Student: The target is PurS, a subunit of phosphoribosylformylglycinamidine synthase from Enterococcaceae: MYHVNVYVSYKESILDPQVEVITKAMNRLGFGQIEKLKLGKQFDFELAGTSIEEVEIAANQLCDQLLANINMESYRIHITEVN

The starting minibinder is: SSLYLYVYLSVIFDPEDDSSVITFEFELEIEDDDGNVEIFYITFEVDENGDISNPSLDRDDNGDDEVIDDFIEVFYYWYYDFLR

Tutor: All structures and binding effects here are computed predictions, not laboratory measurements.

Student: The first round makes L5W/V7W/S10T in the binder's first strand. What do the old residues touch, and what happens?

Tutor: The starting design has no reliable placement on the target, so their contacts are unknown. The variant scores below it and also lacks a settled position, leaving the cause unclear. The start remains the parent sequence.

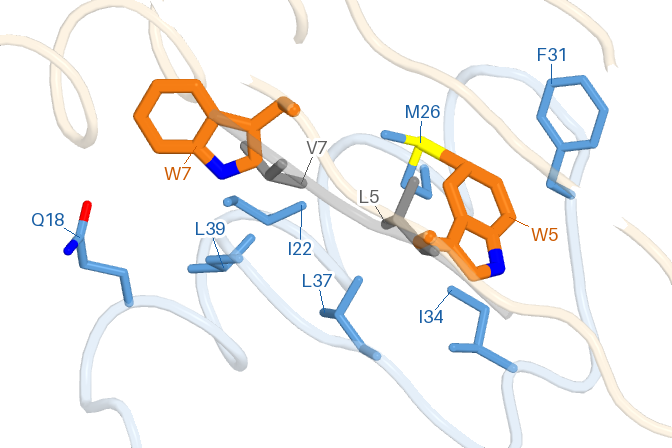
L5W and V7W near target I22, M26, L37 and L39, with old side chains gray, new ones orange and target residues blue. Dashes in these pictures mark polar contacts in a single prediction; some don't hold up in repeat predictions, and the text doesn't count them.

Student: What about S2P/F40Y, in a loop and the third strand, both without known contacts?

Tutor: The pair is predicted to be neutral. The binder's placement stays uncertain, and neither mutation is kept.

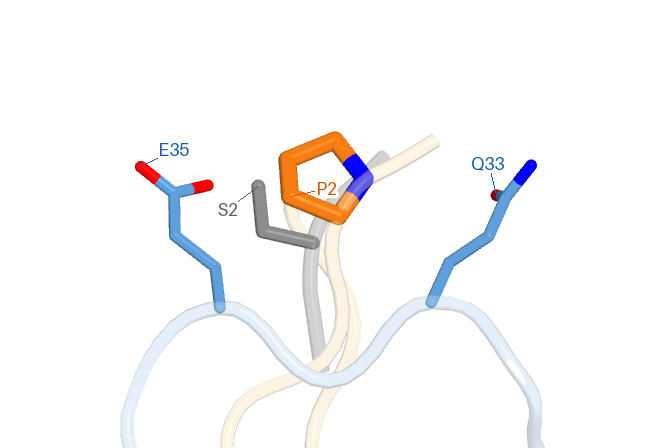
S2P with target Q33 and E35.

Student: V67 in the helix has no known partner either. How does V67E fare?

Tutor: The modelled interaction gets weaker, so valine stays. No dependable contacts emerge to explain why.

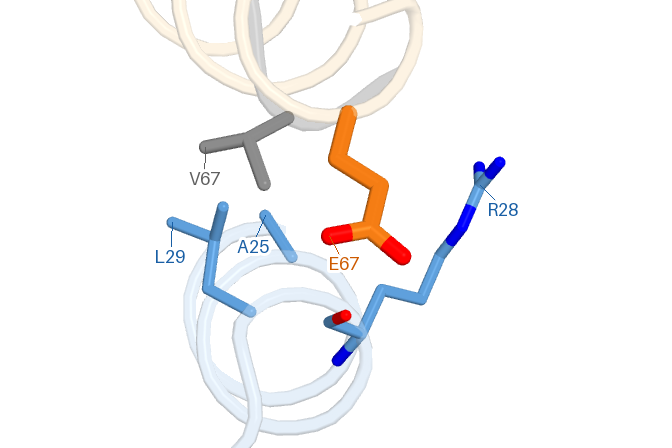
V67E with target A25, R28 and L29.

Student: And S10I/E66T, at strand and helix positions with no established contacts?

Tutor: It scores level with the parent sequence. I10 rests against target Q42 and T66 hydrogen-bonds to target R28, but these contacts bring no clear gain, and the pair is dropped.

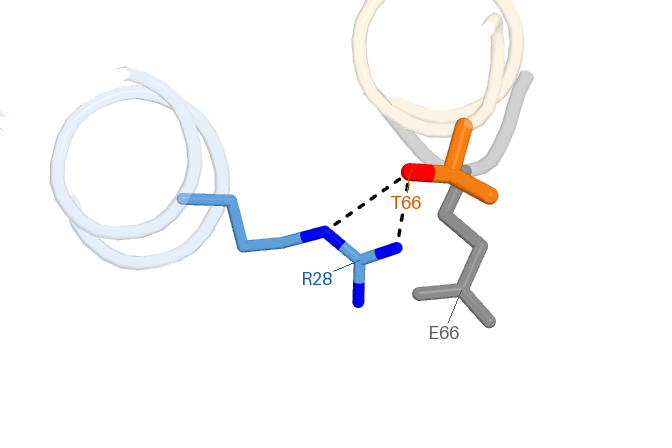
E66T with target R28.

Student: Y4W/E27R changes the first and second strands, again without known partners. Does it matter?

Tutor: Predicted binding is essentially unchanged, so neither is retained. W4 lies against target K36, while R27 only grazes target Y7 and Q42.

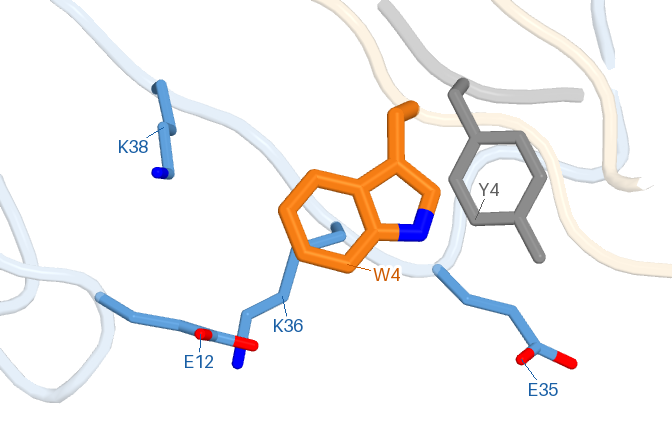
Y4W with target E12, E35, K36 and K38.

Student: What does D70E/Y77D/F82Y do to the helix, whose contacts remain undefined?

Tutor: This variant is less likely to bind, by the model, and is discarded. Its position is unresolved, so no contact accounts for the loss.

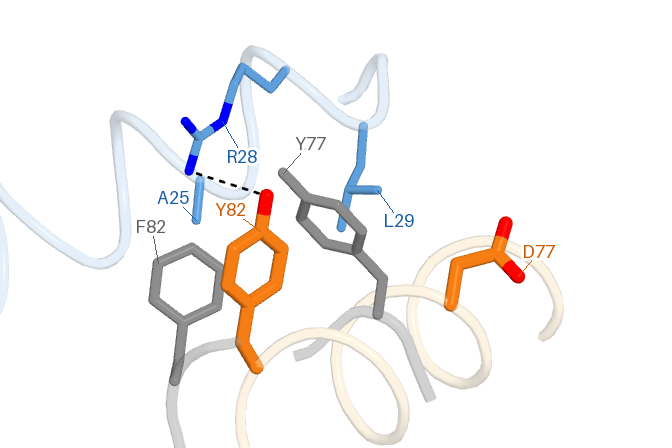
F82Y and Y77D with target A25, R28 and L29, the old binder overlaid on the new pose.

Student: How about V67I/F71Y/E73G, also in that unplaced helix?

Tutor: It is predicted to be deleterious, and the parent sequence stands. Again the placement is unreliable. Glycine can destabilize a helix, but its effect isn't separated here.

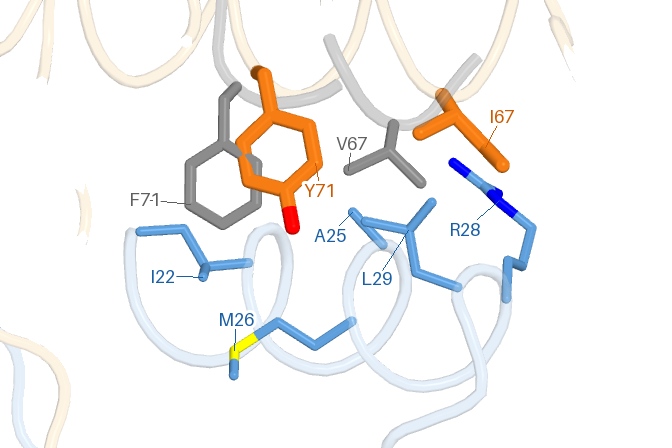
F71Y and V67I with target I22, A25, M26, R28 and L29.

Student: Next is L5A/F26W, in the first and second strands, with no known contacts beforehand. What follows?

Tutor: The modelled interaction gets far stronger, and this becomes the parent sequence. A5 nestles against target I34 and L37, its backbone hydrogen-bonding with target K36 and K38, as paired strands do. W26 meets target L39. Alanine may let the strands approach while tryptophan adds hydrophobic contact, though neither can be credited alone.

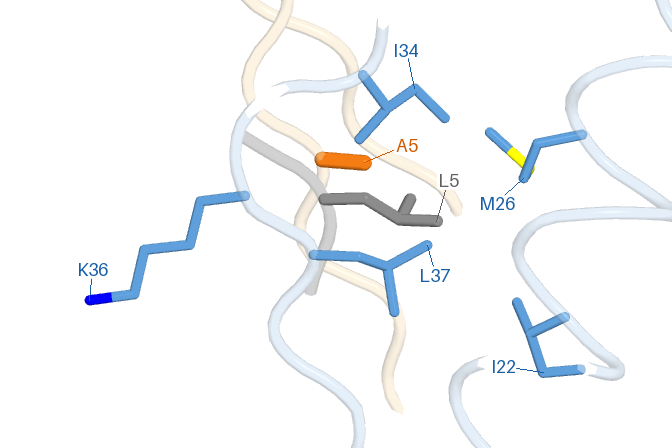
L5A with target I22, M26, I34, K36 and L37.

Student: In the first strand, Y6 contacts target K38, and Y8 contacts target Y7, G40 and K41. Loop residue D61 has no consistent partner. What of Y6S/Y8W/D61N?

Tutor: It scores above the parent sequence, and all three carry forward. S6 only brushes target K38, while W8 keeps the tyrosine's partners and adds target S9 and K38. N61 remains unengaged. The larger ring plausibly covers space that Y6 vacates, although the mutations aren't isolated.

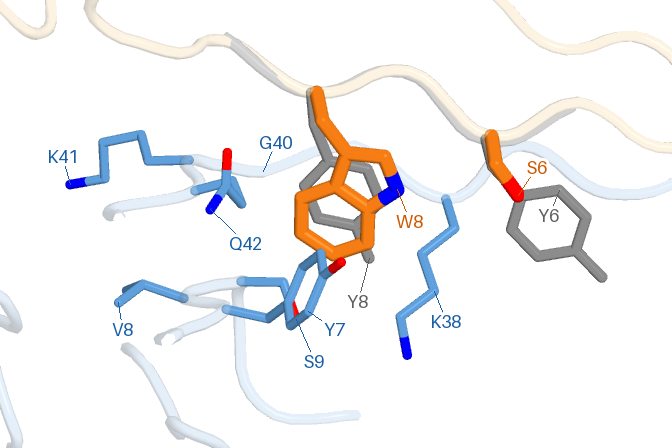
Y8W and Y6S with target Y7, S9, K38, G40 and K41.

Student: Now L3Q/Y77D/W78Y. Strand residue L3 touches target F31, Q33 and I34, with backbone bonds to Q33 and E35. In the helix, Y77 meets target Q18, and W78 meets target L39, G40 and K41. What is the result?

Tutor: The set is predicted to be beneficial and is adopted. Those contacts persist, while Q3 adds a hydrogen bond to the backbone of target Q33, and Y78 adds one to target D16. Glutamine's amide and tyrosine's hydroxyl probably satisfy polar groups that the old residues did not. Y77D also appeared in a losing combination, so its own effect is uncertain.

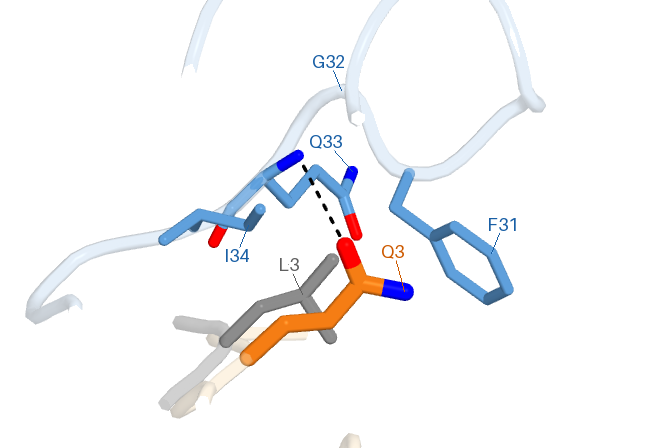
L3Q with target F31, G32, Q33 and I34.

Student: Binder S2 touches target E35, A5 sits against target I34 and L37, and F40 against target L29 and F31. How does S2D/A5I/F40T compare?

Tutor: It scores far below the parent sequence and is rejected. D2 puts a negative charge beside target E35, and T40 loses the phenylalanine's hydrophobic contacts. I5 keeps its backbone bonds and reaches target M26, but binder Q3 loses its added hydrogen bond and its packing against target Q33 and I34. Repulsion, crowding and lost packing could each contribute.

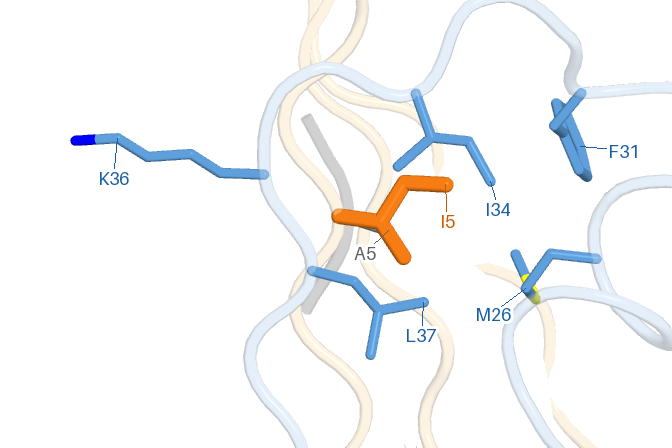
A5I with target M26, F31, I34, K36 and L37.

Student: And A5Q alone, at that same spot beside target I34 and L37?

Tutor: The modelled interaction gets much weaker, so alanine stays. Q5 keeps its backbone bonds but loses target L37. Nearby, binder S2 leaves target E35, and Q3 loses target F31 and its backbone pairing with Q33. Binder V11 and Y79 gain target F43 without compensating. Since the leucine, tryptophan and isoleucine versions also fared poorly, albeit alongside other differences, this site probably needs a small side chain.

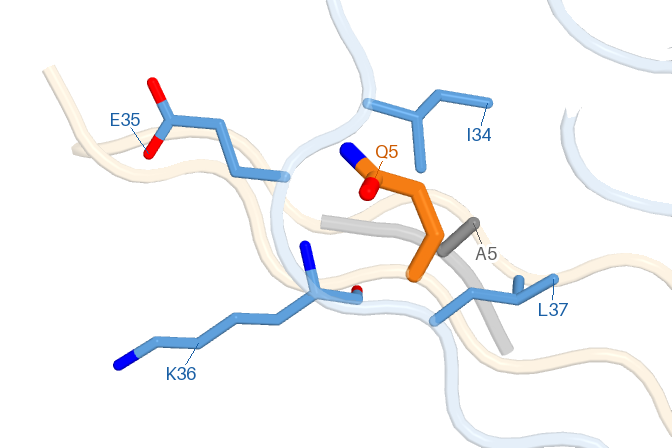
A5Q with target I34, E35, K36 and L37.

Student: Q3 and Y78 hydrogen-bond to target Q33 and D16 respectively, while helix residue L83 has no lasting contact. What happens with Q3L/Y78W/L83I?

Tutor: The variant is less likely to bind, by the model, and isn't kept. Both side-chain hydrogen bonds vanish, W78 retains only target K41, and binder D70 leaves target V21. I83 stays unengaged. This supports the value of Q3 and Y78 together, without separating them or excluding an effect of L83I.

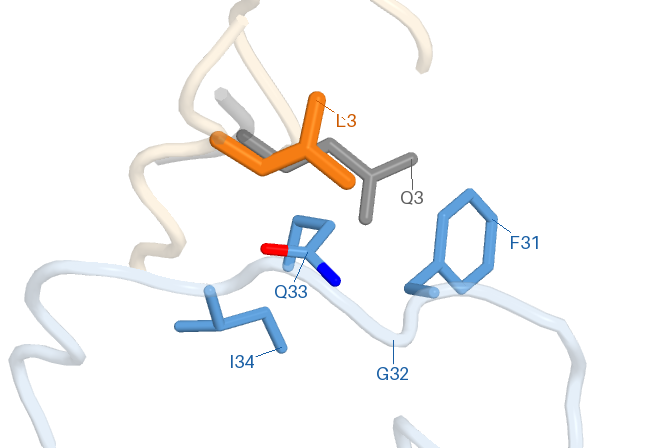
Q3L with target F31, G32, Q33 and I34.

Student: Loop residue F13 makes no regular contact with the target. What does F13Y do?

Tutor: It scores above the parent sequence and replaces it. Y13 has no regular partner either. Elsewhere, binder V7 gains target M26, W8 gains target L39, and N62 hydrogen-bonds to the backbone of target R28. The effect seems indirect, perhaps a small shift in how the binder sits.

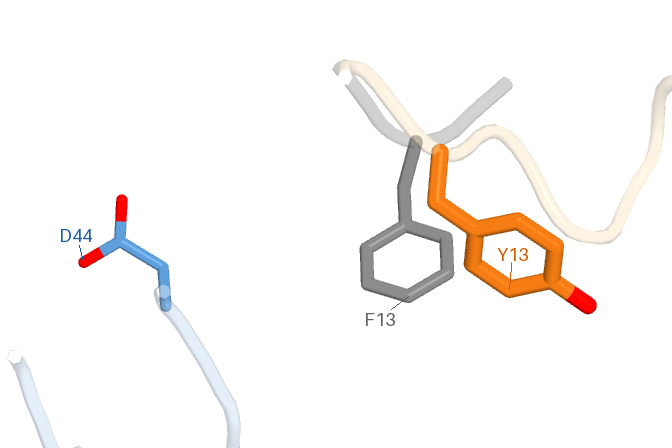
F13Y with target D44.

Student: What about E16D/S53I, in a loop and the fourth strand, neither consistently touching the target?

Tutor: It is predicted to be neutral and is left out. The new residues also lack steady partners, which probably explains the similar result.

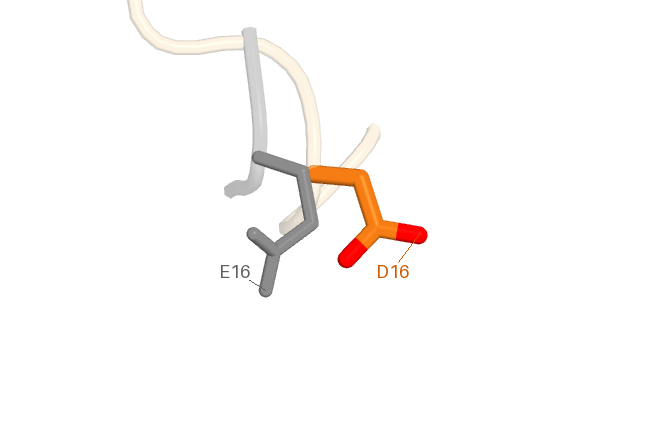
E16D, with no target residue close enough to draw.

Student: V11, in the first strand, just skims target Q42. How does V11P fare?

Tutor: The modelled interaction gets weaker, so valine remains. P11 and binder Y79 reach target F43, and binder V74 gains target V21. However, binder A5 and V7 lose target M26, and W8 loses target L39. Proline restricts the backbone and lacks an amide hydrogen, so it may distort the pairing strand.

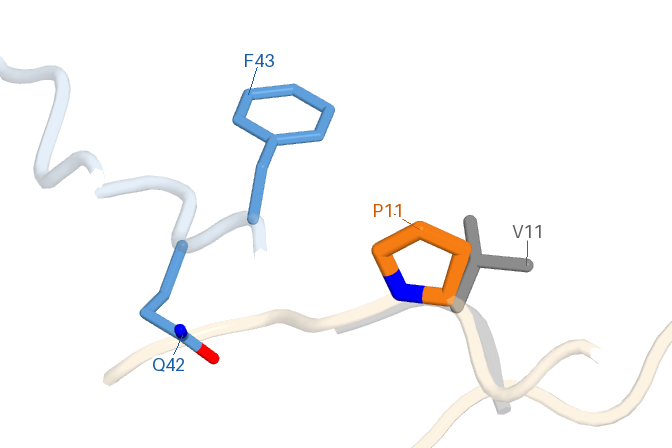
V11P with target Q42 and F43.

Student: Which design is best overall?

Tutor: The one from the F13Y round, carrying L3Q/L5A/Y6S/Y8W/F13Y/F26W/D61N/Y77D/W78Y. It scores far above the start, with a confidently predicted interface: SSQYASVWLSVIYDPEDDSSVITFEWELEIEDDDGNVEIFYITFEVDENGDISNPSLDRDNNGDDEVIDDFIEVFYDYYYDFLR

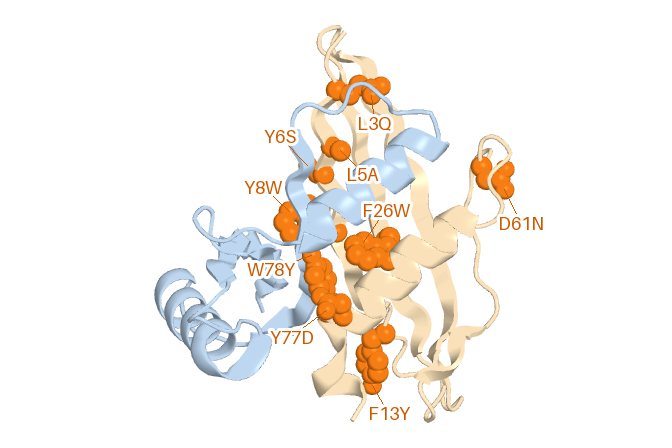
The final complex, target pale blue and binder pale orange, with side chains that differ from the start as orange spheres.

Student: What does this target want from a binder?

Tutor: The predictions favor a strand that pairs through binder positions 3, 5, 7 and 9 with the target's backbone from Q33 to Q42. They favor a hydrogen-bonding glutamine at 3, a small alanine at 5 and a broad aromatic ring at 8, with tyrosine at 78 reaching target D16 and at 13 acting indirectly.

In the final model, hydrophobic binder residues V7, W26, L28, I30, F40, V67, F71 and V74 cover target I22, A25, M26, L29, F31, L37 and L39. Binder D64 and D70 form salt bridges with target R28. Many of these were never varied individually, so their roles rest on the modelled structure.

The predictions argue against bulk at binder position 5 and proline at 11. More tentatively, they disfavor a negative charge beside target E35 and losing the aromatic ring at binder position 40.